# Stepwise replacements in a nanobody against a Mycolicibacterium DUF3263 protein

The target was a DUF3263 domain-containing protein from Mycolicibacterium.

Target sequence: MATLNDLEQRMLDLEREDWSTSPGGKELAIRERLGLRVMRYYQLLNRLITTEAALAYDPITVNRLLRIRDRRHEAREKARA

Starting nanobody, numbered sequentially along the chain: QVQLQESGGGLVQPGGSLRLSCAASGTISSINAMGWYRQAPGKERELVASIFRSGRTYYAESVEGRFTISRDNVKNTLYLQMNSLKPEDTAMYYCRDVLSLSWGQGTQVTVSS

This is the structural model for those sequences.
Amino acid sequence: MATLNDLEQRMLDLEREDWSTSPGGKELAIRERLGLRVMRYYQLLNRLITTEAALAYDPITVNRLLRIRDRRHEAREKARA
Amino acid sequence: QVQLQESGGGLVQPGGSLRLSCAASGTISSINAMGWYRQAPGKERELVASIFRSGRTYYAESVEGRFTISRDNVKNTLYLQMNSLKPEDTAMYYCRDVLSLSWGQGTQVTVSS
């Protein structure tokens, strides 16, 4: 049974929070709560949301993040048309 | 990459049932997570149900208790059993490896009296 380590769980828990009204607050939380540089965090997050363990842990958050990935991909394809 | 083809949609009265099928071109037992999605006119696609390689399932709140996702690794097919259908369930339904970026053509489900 695949499970997430502590850091991976905390990354998804951080993503579950609403950052829409605090754009700088999320970057601070990444550094202060997780001890990660922002670029490293997003590298890890992008890989994490493609795993079964992440989807099983918090399917609502992971599916939201995957939908954002899909929208960015679709927008890129439309711009090329 | 496994290619998937949806089928089984149709017109049904409220309260009715349909079973959607998703036939795979390759082995689905190795796919970590598969899902059914739907898109109603004017809305974004939404995840309806998913099933993991482990057998664990997830359902959107709007369909919990009415829809059942399953897969048959021998027949290499994913299913969505839809019971107690409502007009709000009217949409184009898609199946997909959750991690894929591409979509099939889908199968239309229309719930109308």

All structures and outcomes here are a model's predictions, and none has been verified by experiment.

## Step 1: F52L, S54D, L99M and S100E

F52L, S54D, L99M and S100E left the nanobody a weaker predicted binder. In CDR2, F52 had rested on the target's E52, L55 and A56, while S54 hydrogen-bonded to E52. In CDR3, L99 had packed against the target's T50, and the backbones of L99 and S100 bonded to its R69. The variant could not be placed reliably. An aspartate beside the target's E52 might have been repelled, but no single replacement could be blamed.

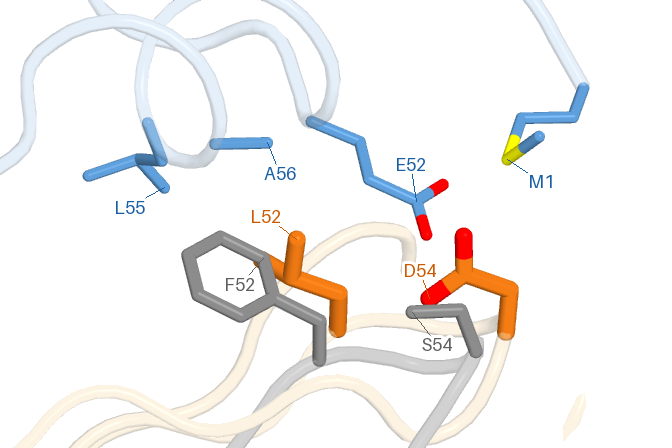
F52L and S54D near the target's M1, E52, L55 and A56, with old side chains gray, new ones orange and target residues blue. In every panel, a dashed line is a polar contact in that particular model; the description keeps to bonds found in a majority of the models.

## Step 2: F52L

For F52L alone, the prediction was essentially no change in binding. Leucine offered a smaller nonpolar side chain where the ring had met the target's E52, L55 and A56. Its contacts were uncertain, but the ring appeared dispensable. The starting sequence remained the working design.

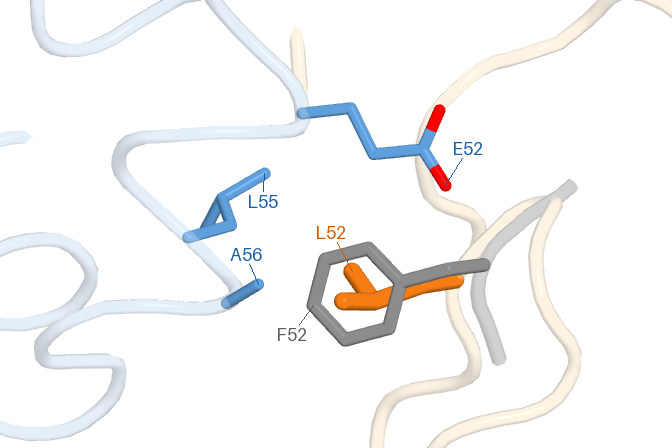
F52L with the target's E52, L55 and A56.

## Step 3: S54A and Y58M

The variant carrying S54A and Y58M was predicted to associate less readily than the working design. Alanine removed the hydroxyl that had bonded to the target's E52, and methionine replaced a CDR2 ring lying against its I60. Either loss could have mattered, and no dependable pose emerged to separate them.

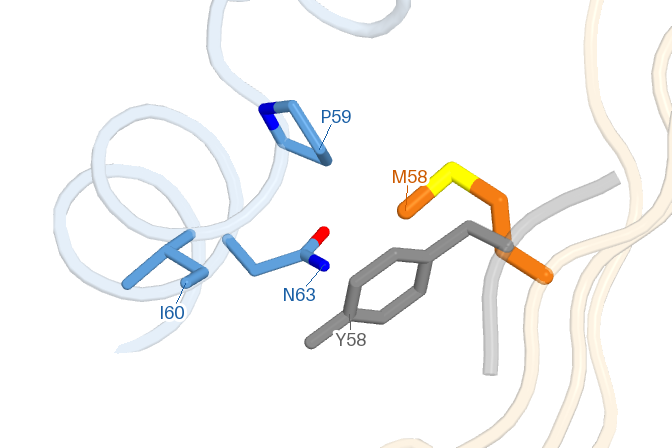
Y58M with the target's P59, I60 and N63.

## Step 4: N32I, R56K, V98I and L99F

With N32I, R56K, V98I and L99F, expected affinity fell. N32, in CDR1, had only grazed the target's E52, whereas R56, in CDR2, had lain against its A56 and bonded to that residue's backbone. The binder's V98 and L99 had contacted the target's L55 and T50, respectively. The model could not settle this variant on the target, so the cause remained open.

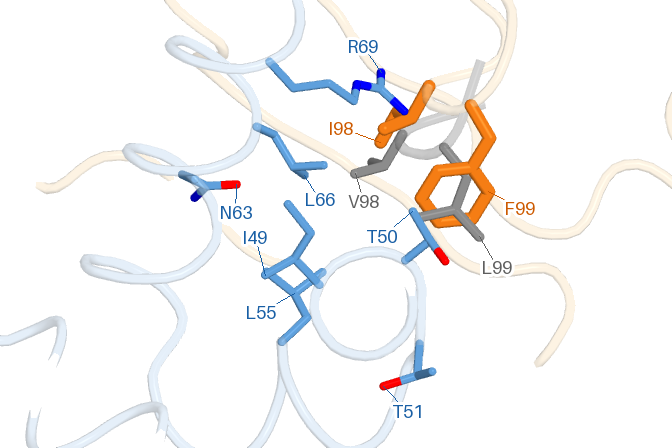
L99F and V98I with target residues including T50, L55, L66 and R69.

## Step 5: L101V

What L101V did to predicted binding was reduce it. L101, in CDR3, had lain against the target's R69 and H73. The new pose was unreliable, but a shorter side chain may have failed to reach the arginine's aliphatic stem and the histidine ring.

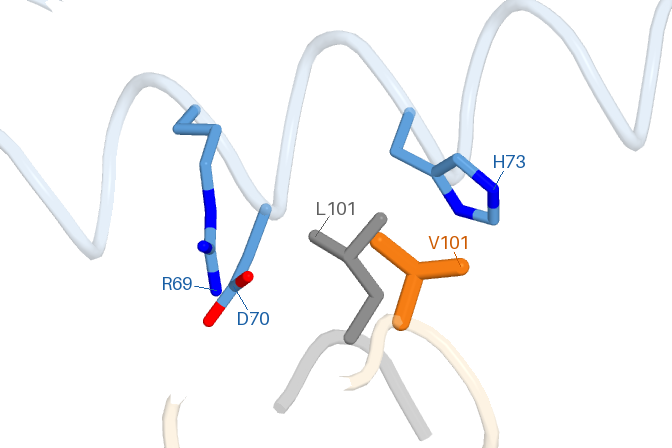
L101V with the target's R69, D70 and H73.

## Step 6: L99F

L99F by itself made the nanobody a stronger predicted binder. Leucine had packed only on the target's T50. Phenylalanine also reached T51, L55 and L66, while keeping the backbone hydrogen bond to R69. The ring probably covered a patch of methyl groups and leucines that the smaller residue had underused, which suggested that the loss in step 4 involved its companion replacements. This became the working design.

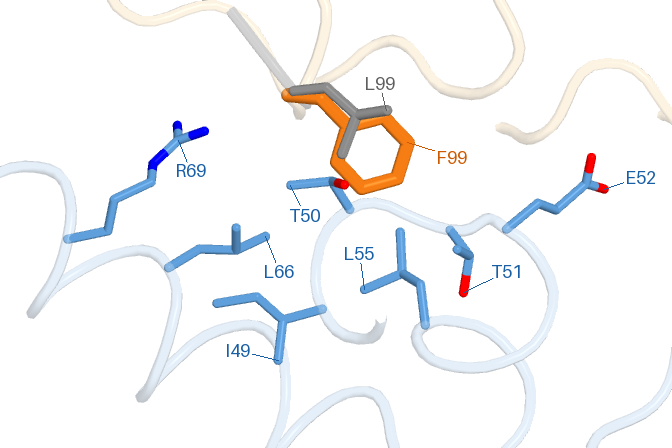
L99F with target residues including T50, T51, L55, L66 and R69.

## Step 7: R53H

The computed verdict on R53H was enhanced binding. The CDR2 arginine had hardly reached the target's E52, despite their opposite charges. With histidine, the backbone at this position hydrogen-bonded to E52, and the binder's R56 recovered its bond to the backbone of the target's A56. The benefit seemed to come from better seating of the loop. R53H was carried forward.

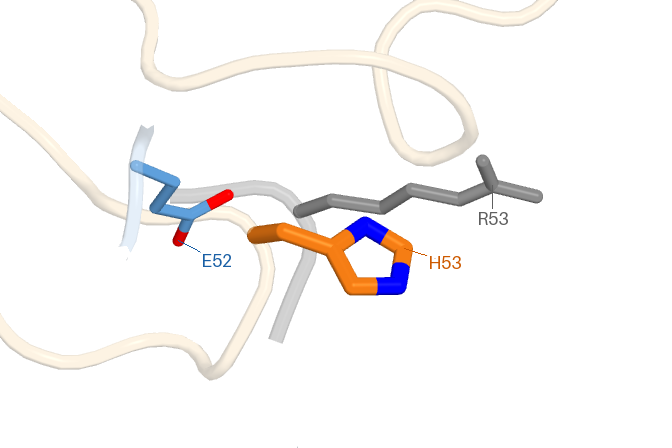
R53H beside the target's E52.

## Step 8: F52L and Y58F

With F52L and Y58F, the nanobody was predicted to associate more readily. Leucine kept the ring's contacts with the target's E52, L55 and A56. The binder's Y58 had by then been resting on the target's P59, and phenylalanine covered I60 as well. That broader nonpolar contact may have helped, although neither replacement was tested alone in this background. Both entered the working design.

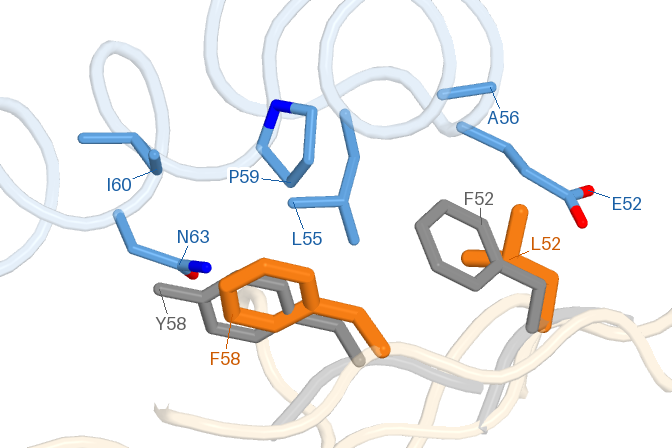
F52L and Y58F with target residues including E52, L55, A56, P59 and I60.

## Step 9: F58Y and L101H

After F58Y and L101H, expected affinity dropped sharply. The restored tyrosine lay on the target's A56 and P59, giving up I60. Histidine still met the target's R69 and H73, but put a polar ring where leucine had been. These modest contact changes did not readily explain so large a loss, and the pair was discarded.

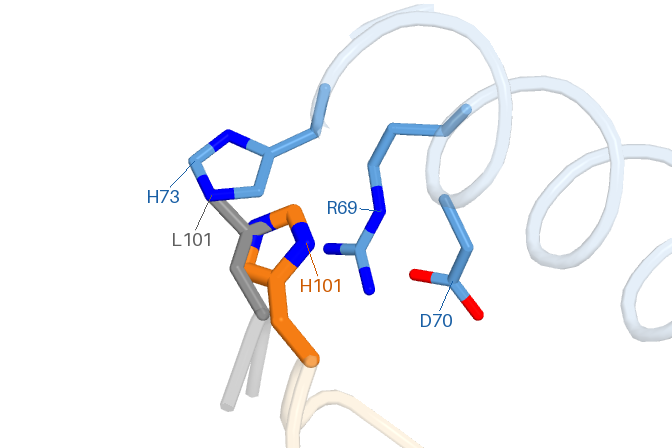
L101H with the target's R69, D70 and H73.

## Step 10: R96N

The effect of R96N on modelled binding was a severe reduction. R96, in CDR3, had formed a salt bridge with the target's D70, despite sitting near the like charge of its R69. Asparagine is short and neutral, and the variant had no trustworthy pose. The bridge was apparently worth more than relief from that repulsion.

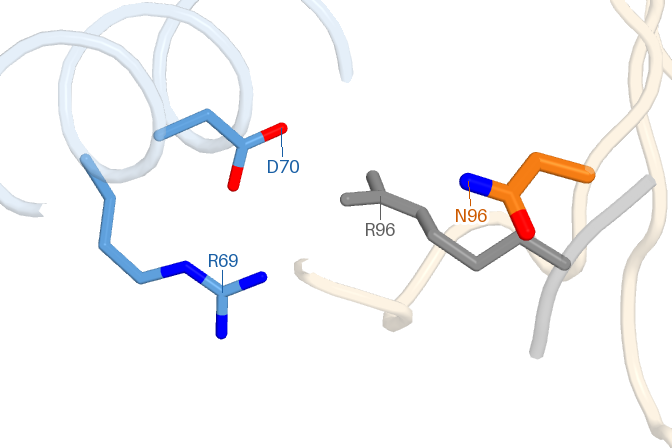
R96N with the target's R69 and D70.

## Step 11: N32K, R56M, F58Y and S100G

N32K, R56M, F58Y and S100G yielded a stronger predicted binder. Lysine, like asparagine, only brushed the target's E52. Methionine traded arginine's hydrogen bond for packing on the target's A56, and this time tyrosine retained both P59 and I60. Glycine preserved the backbone bond to the target's R69, which needs no side chain, and the binder's S54 gained a backbone bond to the target's E52.

Credit could not be divided, but all four were kept. Tyrosine's presence here made L101H the likelier culprit in step 9.

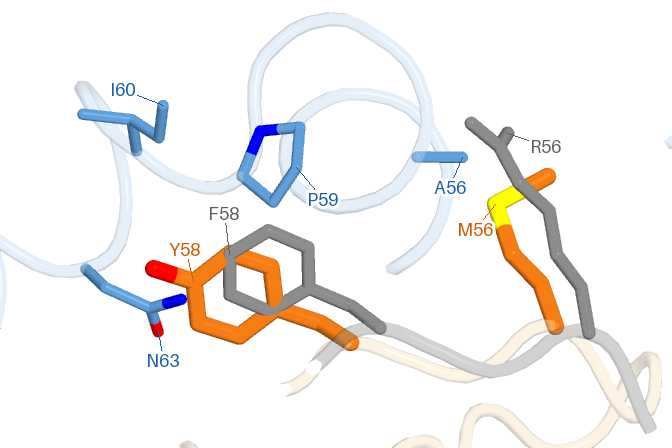
F58Y and R56M with the target's A56, P59, I60 and N63.

## Step 12: L52I, Y58W, V98L and L101Y

For L52I, Y58W, V98L and L101Y, the prediction was reduced binding. Isoleucine lost the target's L55 and A56, touching M1 and E52. The binder's W58 and Y101 kept their predecessors' partners, and L98 packed on the target's L55, which valine had by then only skimmed. The binder's K32 settled against the target's E52, but S54 and F99 lost their contacts with it. A displaced CDR2 was a plausible cause, though no replacement was isolated.

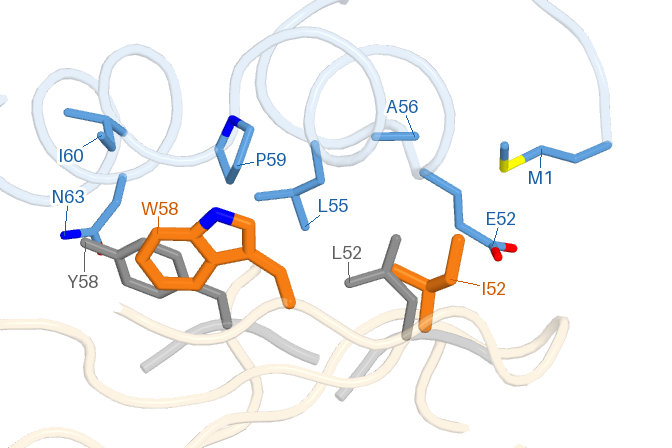
L52I and Y58W with target residues including M1, E52, L55, A56, P59 and I60.

## Step 13: R96Y

The R96Y variant was predicted to associate far less readily than the working design, and could not be positioned with confidence. Tyrosine offered length and a hydroxyl, but no charge to pair with the target's D70. Since a small and a large neutral residue had both fared badly, the positive charge was probably what counted.

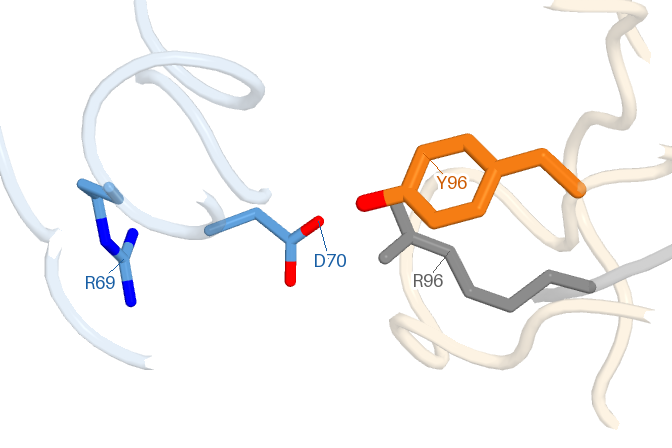
R96Y with the target's R69 and D70.

## Step 14: L52H

With L52H, expected affinity fell steeply. Histidine hydrogen-bonded to the target's E52 but abandoned L55 and A56. The binder's K32 and H53 also made new contacts with that glutamate, while the backbone bonds to it from H53 and S54 disappeared. The new polar contacts seemed a poor exchange for the nonpolar packing that leucine and phenylalanine had both supplied.

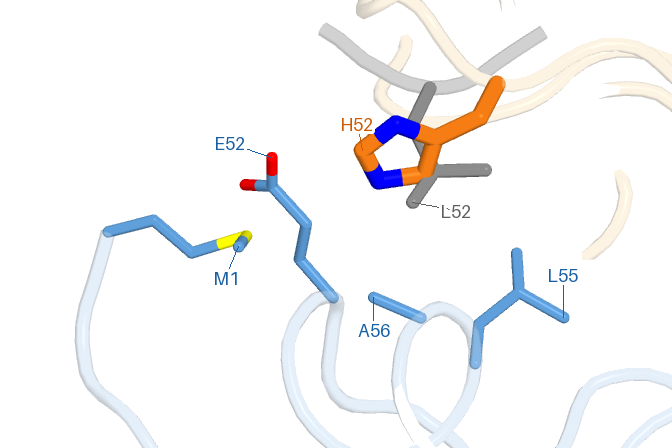
L52H with the target's M1, E52, L55 and A56.

## Step 15: L101Q

What L101Q did to computed binding was weaken it greatly. Glutamine hydrogen-bonded to the target's H73 but no longer packed on R69. Elsewhere, the binder's framework Y37 gained a bond to the target's N63, but E44 lost a salt bridge to the target's R71, and L52 and H53 lost contacts with its E52. Leucine's reach and nonpolar surface may have been holding the whole nanobody in register.

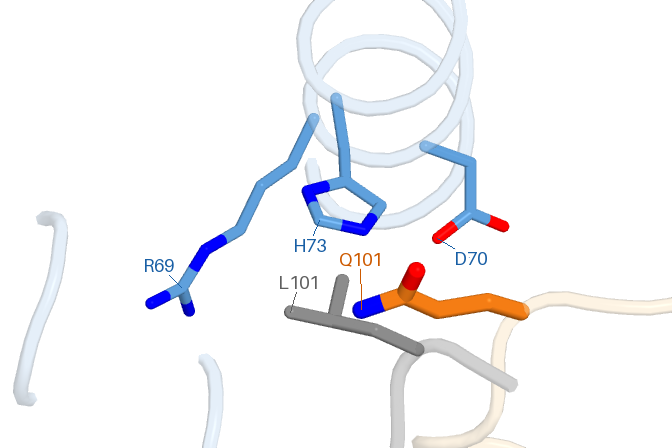
L101Q with the target's R69, D70 and H73.

## Step 16: F99N

F99N left the nanobody a far weaker predicted binder, with no credible pose. The ring had been covering the target's T50, T51, E52, L55 and L66. A small polar amide was unlikely to replace that packing, consistent with the earlier gain from enlarging leucine to phenylalanine.

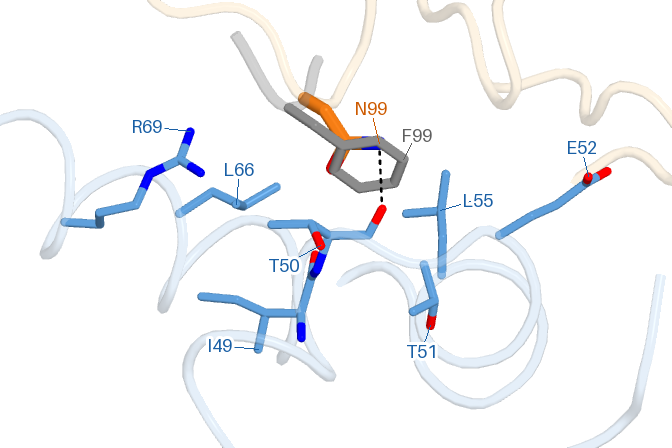
F99N with target residues including T50, T51, E52, L55 and L66.

## The final design

The best design came from step 11 and differed from the start by N32K, F52L, R53H, R56M, L99F and S100G, with position 58 back at tyrosine. Its predicted binding was far better than the start's, and the modelled interface was moderately confident.

Final sequence: QVQLQESGGGLVQPGGSLRLSCAASGTISSIKAMGWYRQAPGKERELVASILHSGMTYYAESVEGRFTISRDNVKNTLYLQMNSLKPEDTAMYYCRDVFGLSWGQGTQVTVSS

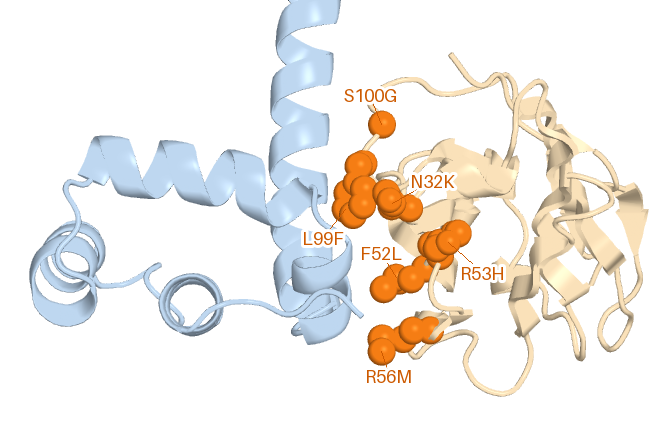
The whole final complex, with the target pale blue, the binder pale orange and side chains differing from the start as orange spheres.

## What this target wants from a binder

In CDR3, the predictions favored phenylalanine at 99 on the target's patch around T50, L55 and L66, arginine at 96 opposite D70, and leucine at 101 against R69 and H73. Glycine sufficed at 100, where the contact was through the backbone.

In CDR2, they favored leucine or phenylalanine at 52 over the target's L55 and A56, and phenylalanine or tyrosine at 58 over P59 and I60. The binder's H53 and S54 held the target's E52 through backbone bonds, and methionine suited position 56. The framework's E44, L47 and W103 met the target's R71, N63 and E74, respectively, but were never varied.

The predictions argued against neutralizing binder position 96, shortening 101, or putting polar residues at 52, 99 or 101, even where that brought a new hydrogen bond.